Scientist: The target is an Hpt domain-containing protein from Alteromonas: MKGFAMTADTQANLWNAEEALARLGGNETLLNRIVGMYLDQVNLKQQQLVAAINAMNLDEIRLQSHSLKGLSGDVGADAVREKASNIELFAKENAMDKVASEAENLDAVIKATIAKMEKGL

The starting binder is a nanobody: EVQLVESGGGVVQPGRSLRLSCAASGFSIDSGSTSWVRQAPGKGLEWIGDIEPGGRLHYNPSLKSLVTISRDDSTNTLYLQMNSLRAEDTAIYYCAKIEFDDTSLTHLWGKGTLVTVSS

Folding the sequences together gives this model.
Amino acid sequence: MKGFAMTADTQANLWNAEEALARLGGNETLLNRIVGMYLDQVNLKQQQLVAAINAMNLDEIRLQSHSLKGLSGDVGADAVREKASNIELFAKENAMDKVASEAENLDAVIKATIAKMEKGL
Amino acid sequence: EVQLVESGGGVVQPGRSLRLSCAASGFSIDSGSTSWVRQAPGKGLEWIGDIEPGGRLHYNPSLKSLVTISRDDSTNTLYLQMNSLRAEDTAIYYCAKIEFDDTSLTHLWGKGTLVTVSS
């Protein structure tokens, strides 16, 4: 069975709100707004990355995974950031099998992250 | 040169209204989200709200009934209308572009304009 069930570490890293809040000087209402911006675009970013993976386009995989990594890190979505970082690494290594394997549970991690962010601080 | 420049601050009596302006140069004001943020003396930053490229508005819930944000794309200017001003509205008011680019959250700030609400 594929490991869709999240580990305690992945669950703990879905949304590290305290670190994101600290980077914004403790401004909770701004963090909530920035999280809203992320939520408005994260599904499109996922679609773009998945399309690049399906096309086996290593350059586009690197670009889209780099983008998702950065956005996710800034908002504290560390589980998504980690997956995007690994996908970027494997694409740089020309390791399409590892890209595909790492991407298998990306949708589940994103959906769990969205759910946690929607519950709020 | 990419800039945001606020204007319209000054001393105003309690109960009055004031409109602040933020002129953008070097980019189109409708190309990203632009925000108003304020800082009262000795306090932290307080986000007021922003306006997205399509015109969608977002407000700090605690200020929503007190302020109105608008944008004039033809003059590349963001506005903050404040009504029924009180002493606690005394602050430096900043215009900011706070948004995601392709890879990160980015910040561009003006220098601020001081509003003093005083009898």
């Amino acid at each position: 069975m594929k490991g869709f069930a999240m580990t305690a570490d992945t669950q703990a890293n879905l949304w590290n709100a305290e670190e994101a809040l600290a980077r914004l000087g403790g401004n909770e209402t701004l963090l909530n707004r920035i999280v809203g911006m992320y939520l408005d675009q994260v599904n499109l970013k996922q679609q773009q990355l998945v399309a690049a993976i399906n096309a086996m386009n290593l350059d586009e995989i690197r670009l889209q995974s780099h983008s998702l990594k950065g956005l996710s890190g800034d908002v504290g979505a560390d589980a998504v950031r980690e997956k995007a970082s690994n996908i970027e690494l494997f694409a740089k290594e020309n390791a399409m099998d590892k890209v595909a394997s790492e991407a298998e549970n990306l949708d589940a991690v994103i959906k769990a992250t969205i759910a946690k962010m929607e519950k709020g601080l | 040169e990419v800039q945001l420049v606020e204007s319209g601050g000054g001393v105003v009596q309690p109960g009055r209204s004031l409109r602040l302006s933020c002129a953008a140069s070097g980019f189109s004001i409708d190309s990203g989200s632009t925000s108003w943020v304020r800082q009262a003396p000795g306090k932290g930053l307080e986000w007021i709200g922003d306006i997205e490229p399509g015109g969608r508005l977002h407000y700090n819930p605690s200020l929503k009934s007190l302020v109105t944000i608008s944008r004039d794309d033809s003059t590349n200017t963001l506005y903050l209308q404040m009504n029924s001003l009180r002493a606690e509205d005394t602050a430096i008011y900043y215009c900011a572009k706070i948004e995601f680019d392709d890879t990160s959250l980015t910040h561009l700030w003006g220098k601020g304009t001081l509003v003093t609400v005083s009898s």

How does it sit?

Colleague: All structures and binding effects here are computed, not measured, and numbering is sequential along each chain, not an antibody scheme. The binder lies against the target's helices. In CDR3, Phe100 nestles among target Ile34, Met37, Tyr38, Leu71 and Val75, while binder Ile98 and Leu105 also meet Ile34. Target Arg33 forms salt bridges with CDR2's Asp50 and Glu52, and framework Trp47 covers target Thr29, Leu30 and Arg33.

Scientist: Could F100W cost the binder some of its grip?

Colleague: Yes, the predicted grip loosens greatly. Phenylalanine fills a hydrophobic pocket on the target, whereas the tryptophan mutant has no reliable placement. The larger ring probably does not fit.

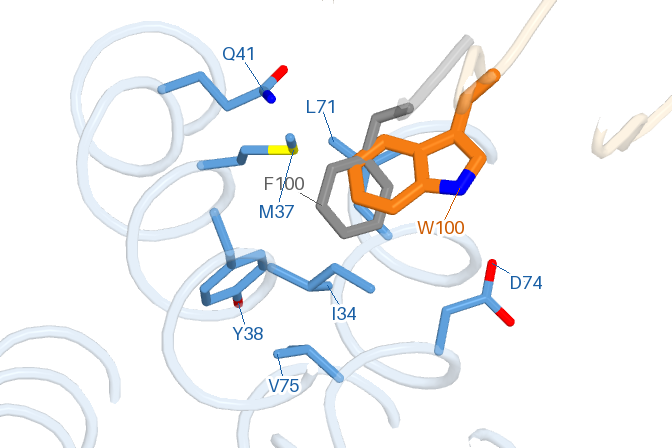
F100W overlaid on the earlier pose, with the old side chain gray, the new one orange and target residues, including Ile34, Tyr38 and Leu71, blue. Here and below, any dashes link polar atoms that lie close in one sampled model; the text counts only contacts that most of the models share.

Scientist: What would you anticipate from F100N?

Colleague: A steep decline in predicted binding, with no dependable pose. Small, polar asparagine presumably cannot replace the ring's hydrophobic contacts.

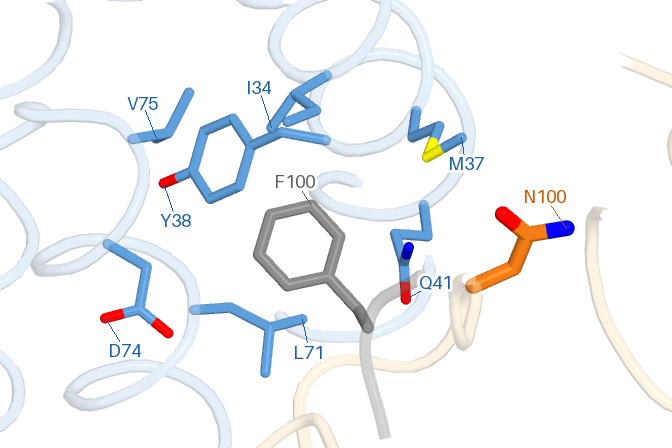
F100N overlaid on the earlier pose, among target residues including Met37, Tyr38 and Val75.

Scientist: Briefly, how does T103S change binding?

Colleague: It leaves predicted binding about as is. Threonine rests against target His66, while serine, a methyl group smaller, instead makes a backbone-to-backbone hydrogen bond with target Leu71. The trade may be even, and Thr103 stays.

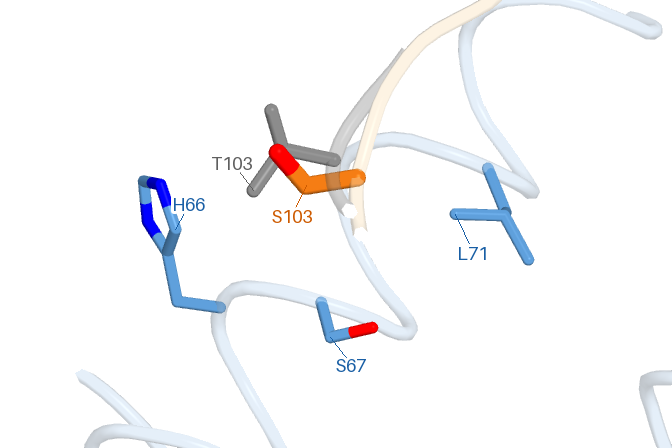
T103S with target His66, Ser67 and Leu71.

Scientist: Is D101Y expected to enhance or reduce affinity?

Colleague: It is expected to reduce it sharply. Binder Asp101 only grazes target Leu71, yet the mutant cannot be placed with confidence. Contacts don't explain this; aspartate may help shape CDR3.

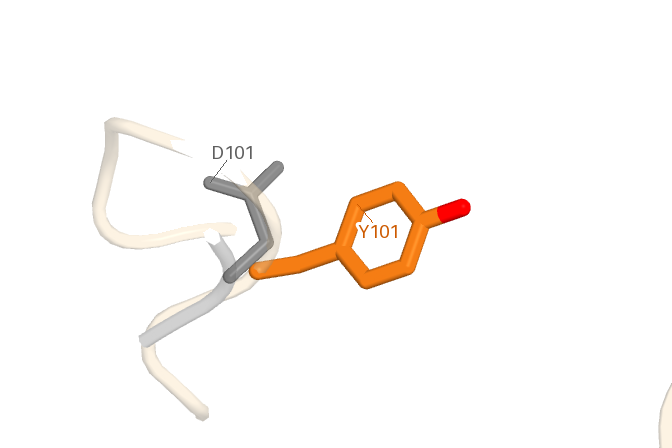
D101Y, with no target residue close enough to draw.

Scientist: Consider E52D. Does it raise, lower or preserve binding?

Colleague: It raises predicted binding, making this mutant the current lead. Glu52 pairs with target Arg33 but also lies near the negative target Asp40. The shorter aspartate only brushes Arg33, and binder Ile98 loses its contact with target Ile34. Relief of the repulsion plausibly outweighs both losses.

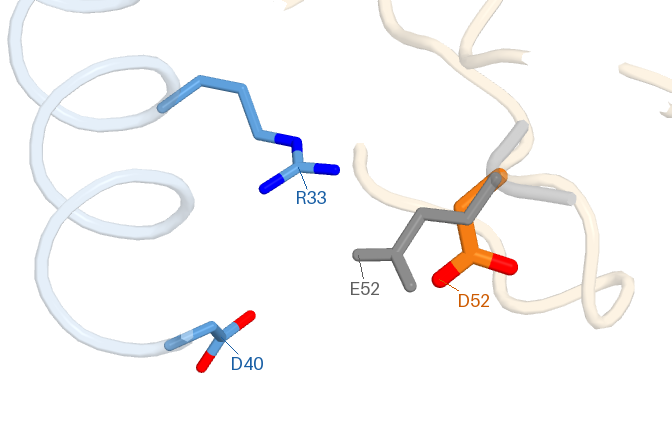
E52D with target Arg33 and Asp40.

Scientist: Could E99D loosen the current lead's grip?

Colleague: Yes, the modelled grip loosens greatly. CDR3's Glu99 hardly reaches target Met37, but shortening it leaves no trustworthy pose. So faint a contact offers no explanation.

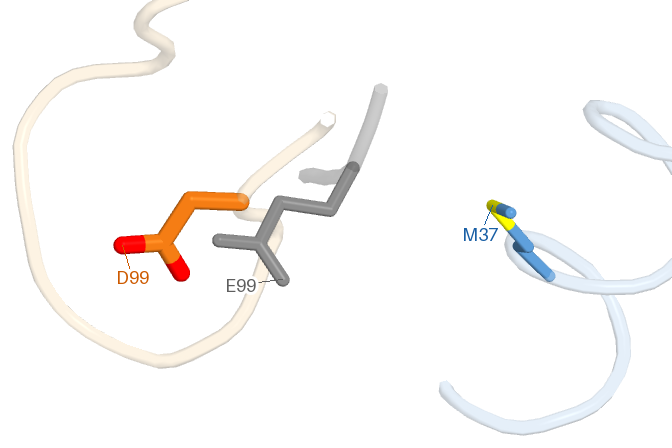
E99D overlaid on the earlier pose, beside target Met37.

Scientist: If you tried D101M, what would you anticipate?

Colleague: A large predicted decline. The light touch on target Leu71 gives way to an uncertain pose, as with tyrosine. Both substitutions add bulk and remove charge, so the loop may need a small or acidic residue here.

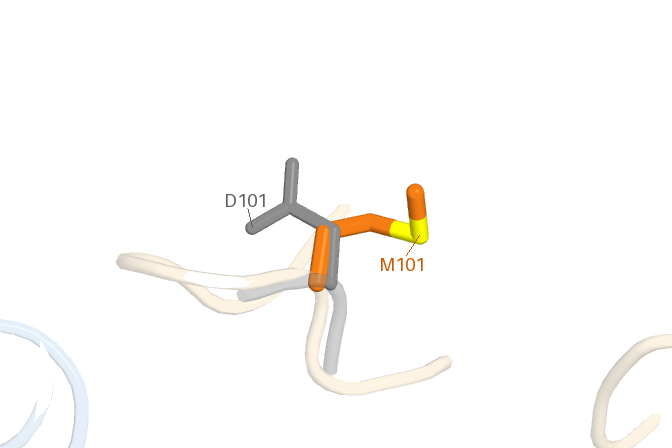
D101M, with no target residue within drawing range.

Scientist: What does T106V do?

Colleague: It leaves computed binding essentially unchanged. Neither threonine nor the similarly shaped valine keeps a steady target contact at this CDR3 position, so the hydroxyl seems unimportant. Thr106 stays.

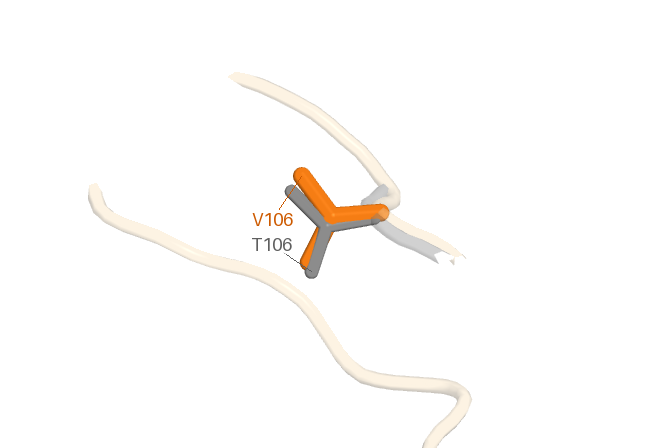
T106V, with no target residue near enough to show.

Scientist: Would you expect S104D to enhance or reduce affinity?

Colleague: I expect a severe reduction. Binder Ser104 skims target Leu71 and Asp74, and the mutant finds no convincing placement. A new negative charge beside Asp74 is probably repelled.

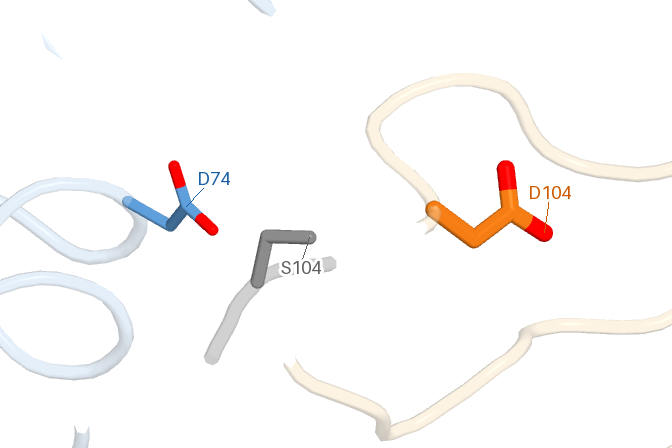
S104D overlaid on the earlier pose, beside target Asp74.

Scientist: Take H58D. Does binding rise, fall or hold?

Colleague: Predicted binding falls a long way. CDR2's His58 lies against target Arg33 and hydrogen-bonds to it; with aspartate, the pose is unreliable. An acid might seem a natural partner for arginine, but it removes the ring's flat surface and may crowd the charge of binder Asp50.

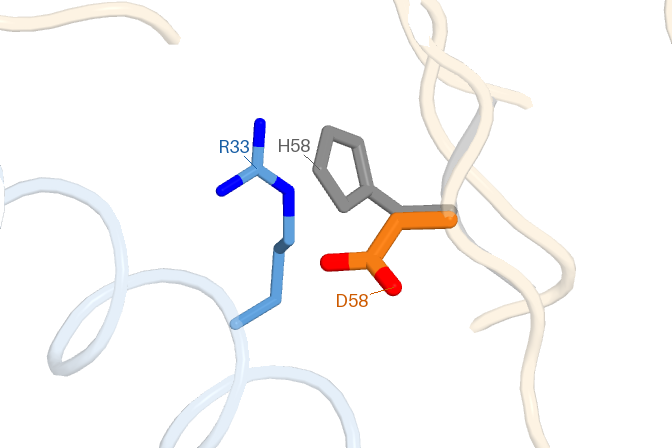
H58D overlaid on the earlier pose, beside target Arg33.

Scientist: Could H107F cost some grip?

Colleague: No, the predicted grip tightens, and H107F joins E52D in the current lead. CDR3's His107 has no lasting target contact, while phenylalanine lightly meets target Leu24. Binder Ile98 and Thr103 regain contact with target Ile34 and His66, respectively, although binder Asp102 loses its salt bridge to target Lys45. The more hydrophobic ring may help seat the loop.

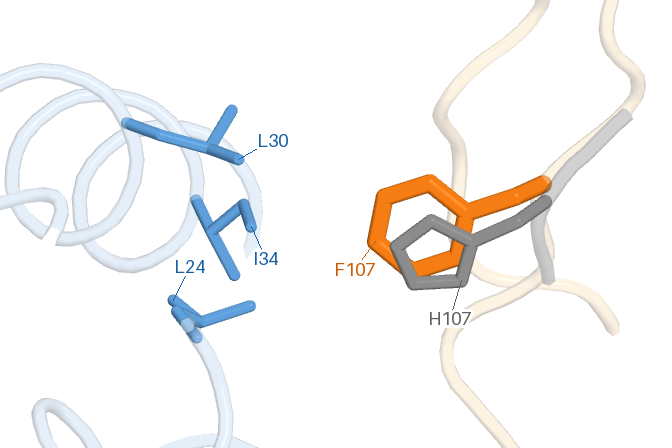
H107F with target Leu24, Leu30 and Ile34.

Scientist: What outcome would you anticipate for I98V?

Colleague: A large decline in modelled binding. Isoleucine presses against target Ile34, whereas valine merely grazes target Met37. Being one carbon shorter, it likely leaves a gap in the hydrophobic interface.

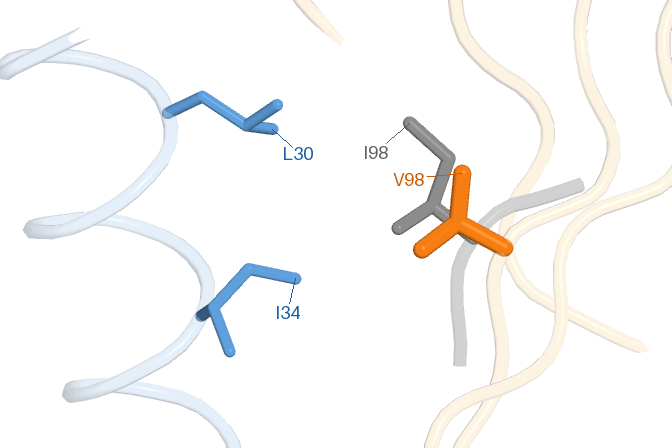
I98V with target Leu30 and Ile34.

Scientist: How does E99D change binding in the current lead, with Phe107 present?

Colleague: It boosts predicted binding and is carried forward. Either acid only brushes target Met37, but binder Ile98 now reaches target Leu30, and binder Thr103 gains a backbone hydrogen bond with target Leu71. This substitution fares far worse alongside His107, so its effect appears to depend on position 107, perhaps through loop shape.

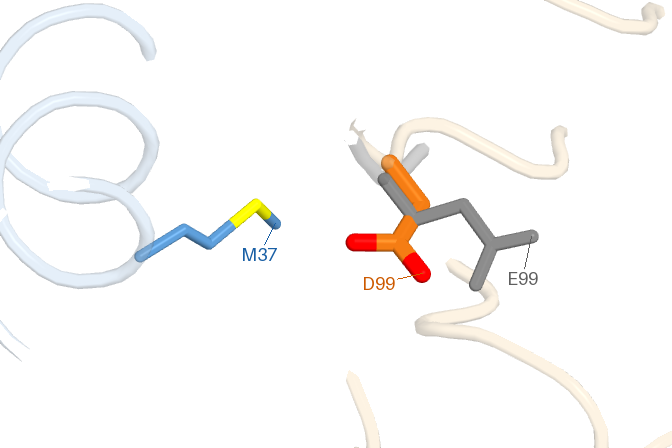
E99D with target Met37.

Scientist: Is D102E expected to be affinity-enhancing or affinity-reducing?

Colleague: It is expected to be neither. Both residues hydrogen-bond to target Ser67 through their backbone, which probably makes side-chain length matter little. Asp102 stays.

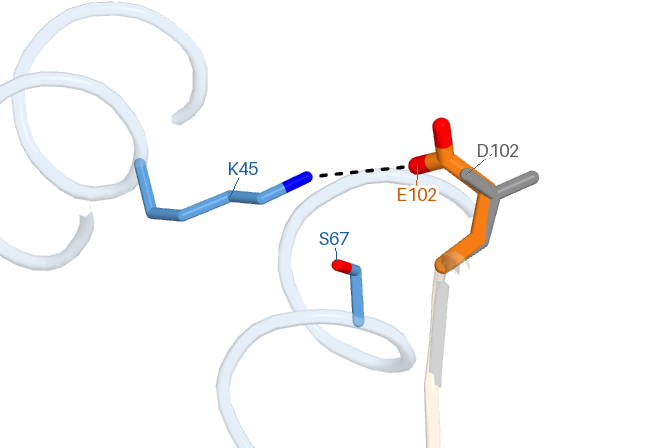
D102E with target Lys45 and Ser67.

Scientist: Consider F100V. Is binding raised, lowered or preserved?

Colleague: It is predicted to be much lower. The ring's fit in the target pocket gives way to an unsettled pose. Valine is hydrophobic but presumably too small to span the space.

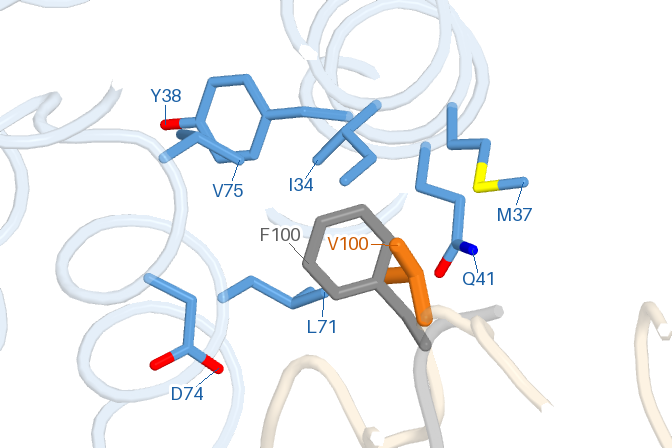
F100V overlaid on the earlier pose, among target residues including Ile34, Tyr38 and Leu71.

Scientist: Could H58Y weaken the binder's hold?

Colleague: No, the computed hold stays about the same, and His58 remains. Tyrosine loses the hydrogen bond to target Arg33 but still lies against it. Taken with H58D, this suggests that the ring matters more than the bond.

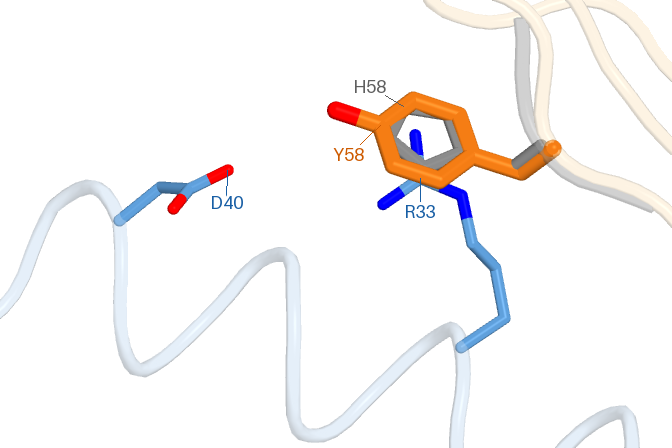
H58Y with target Arg33 and Asp40.

Scientist: If you tried F107V, what would you expect?

Colleague: A steep predicted decline. Phe107 lightly touches target Leu24 and Leu30, while valine keeps no steady contact, and binder Thr103 loses its backbone bond to target Leu71. The ring's reach may brace the loop in a way that hydrophobicity alone cannot.

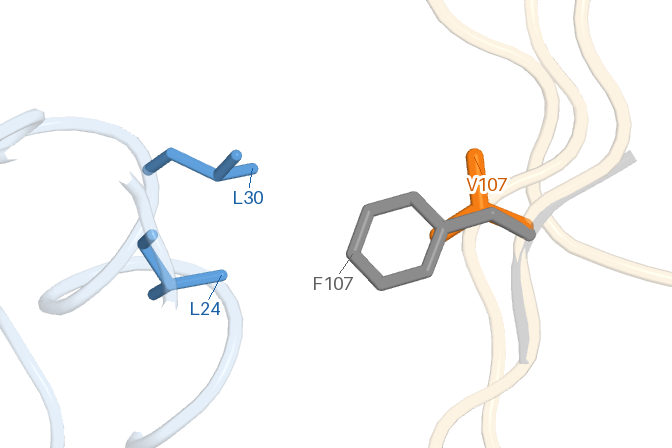
F107V with target Leu24 and Leu30.

Scientist: Which design ranks highest overall?

Colleague: E52D+E99D+H107F, which has a confidently modelled interface and is predicted to bind far better than the start: EVQLVESGGGVVQPGRSLRLSCAASGFSIDSGSTSWVRQAPGKGLEWIGDIDPGGRLHYNPSLKSLVTISRDDSTNTLYLQMNSLRAEDTAIYYCAKIDFDDTSLTFLWGKGTLVTVSS

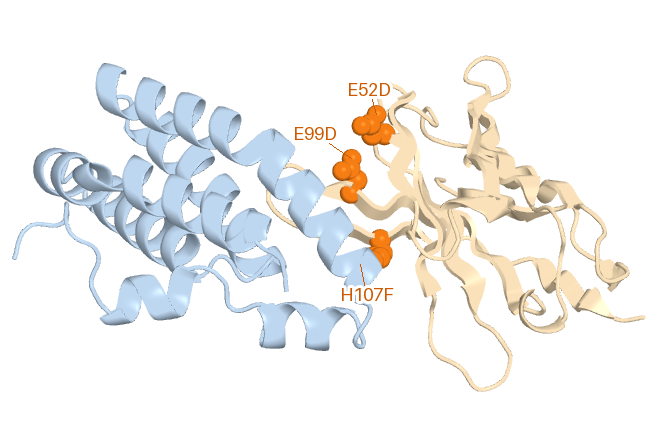
The final complex, with the target pale blue, the binder pale orange and the E52D+E99D+H107F side chains as orange spheres.

Scientist: So what does this target want from a binder?

Colleague: The predictions favor a closely fitted hydrophobic CDR3, with phenylalanine at 100 in the pocket and isoleucine at 98 against target Leu30 and Ile34. Around target Arg33, they favor a ring at binder position 58, either histidine or tyrosine, and the shorter acid at 52, probably to keep clear of target Asp40. Binder Trp47, Asp50, Asn60 and Leu105 also carry the modelled interface, though no mutant tests them.

Lightly contacting binder positions matter too. The predictions favor keeping Asp101 and Ser104, with phenylalanine at 107, and aspartate at 99 only once Phe107 is present. They tolerate conservative substitutions at 102, 103 and 106. They argue against resizing Phe100, shrinking Ile98 or Phe107, putting bulky neutral residues at 101, or adding an acid at 58 or 104.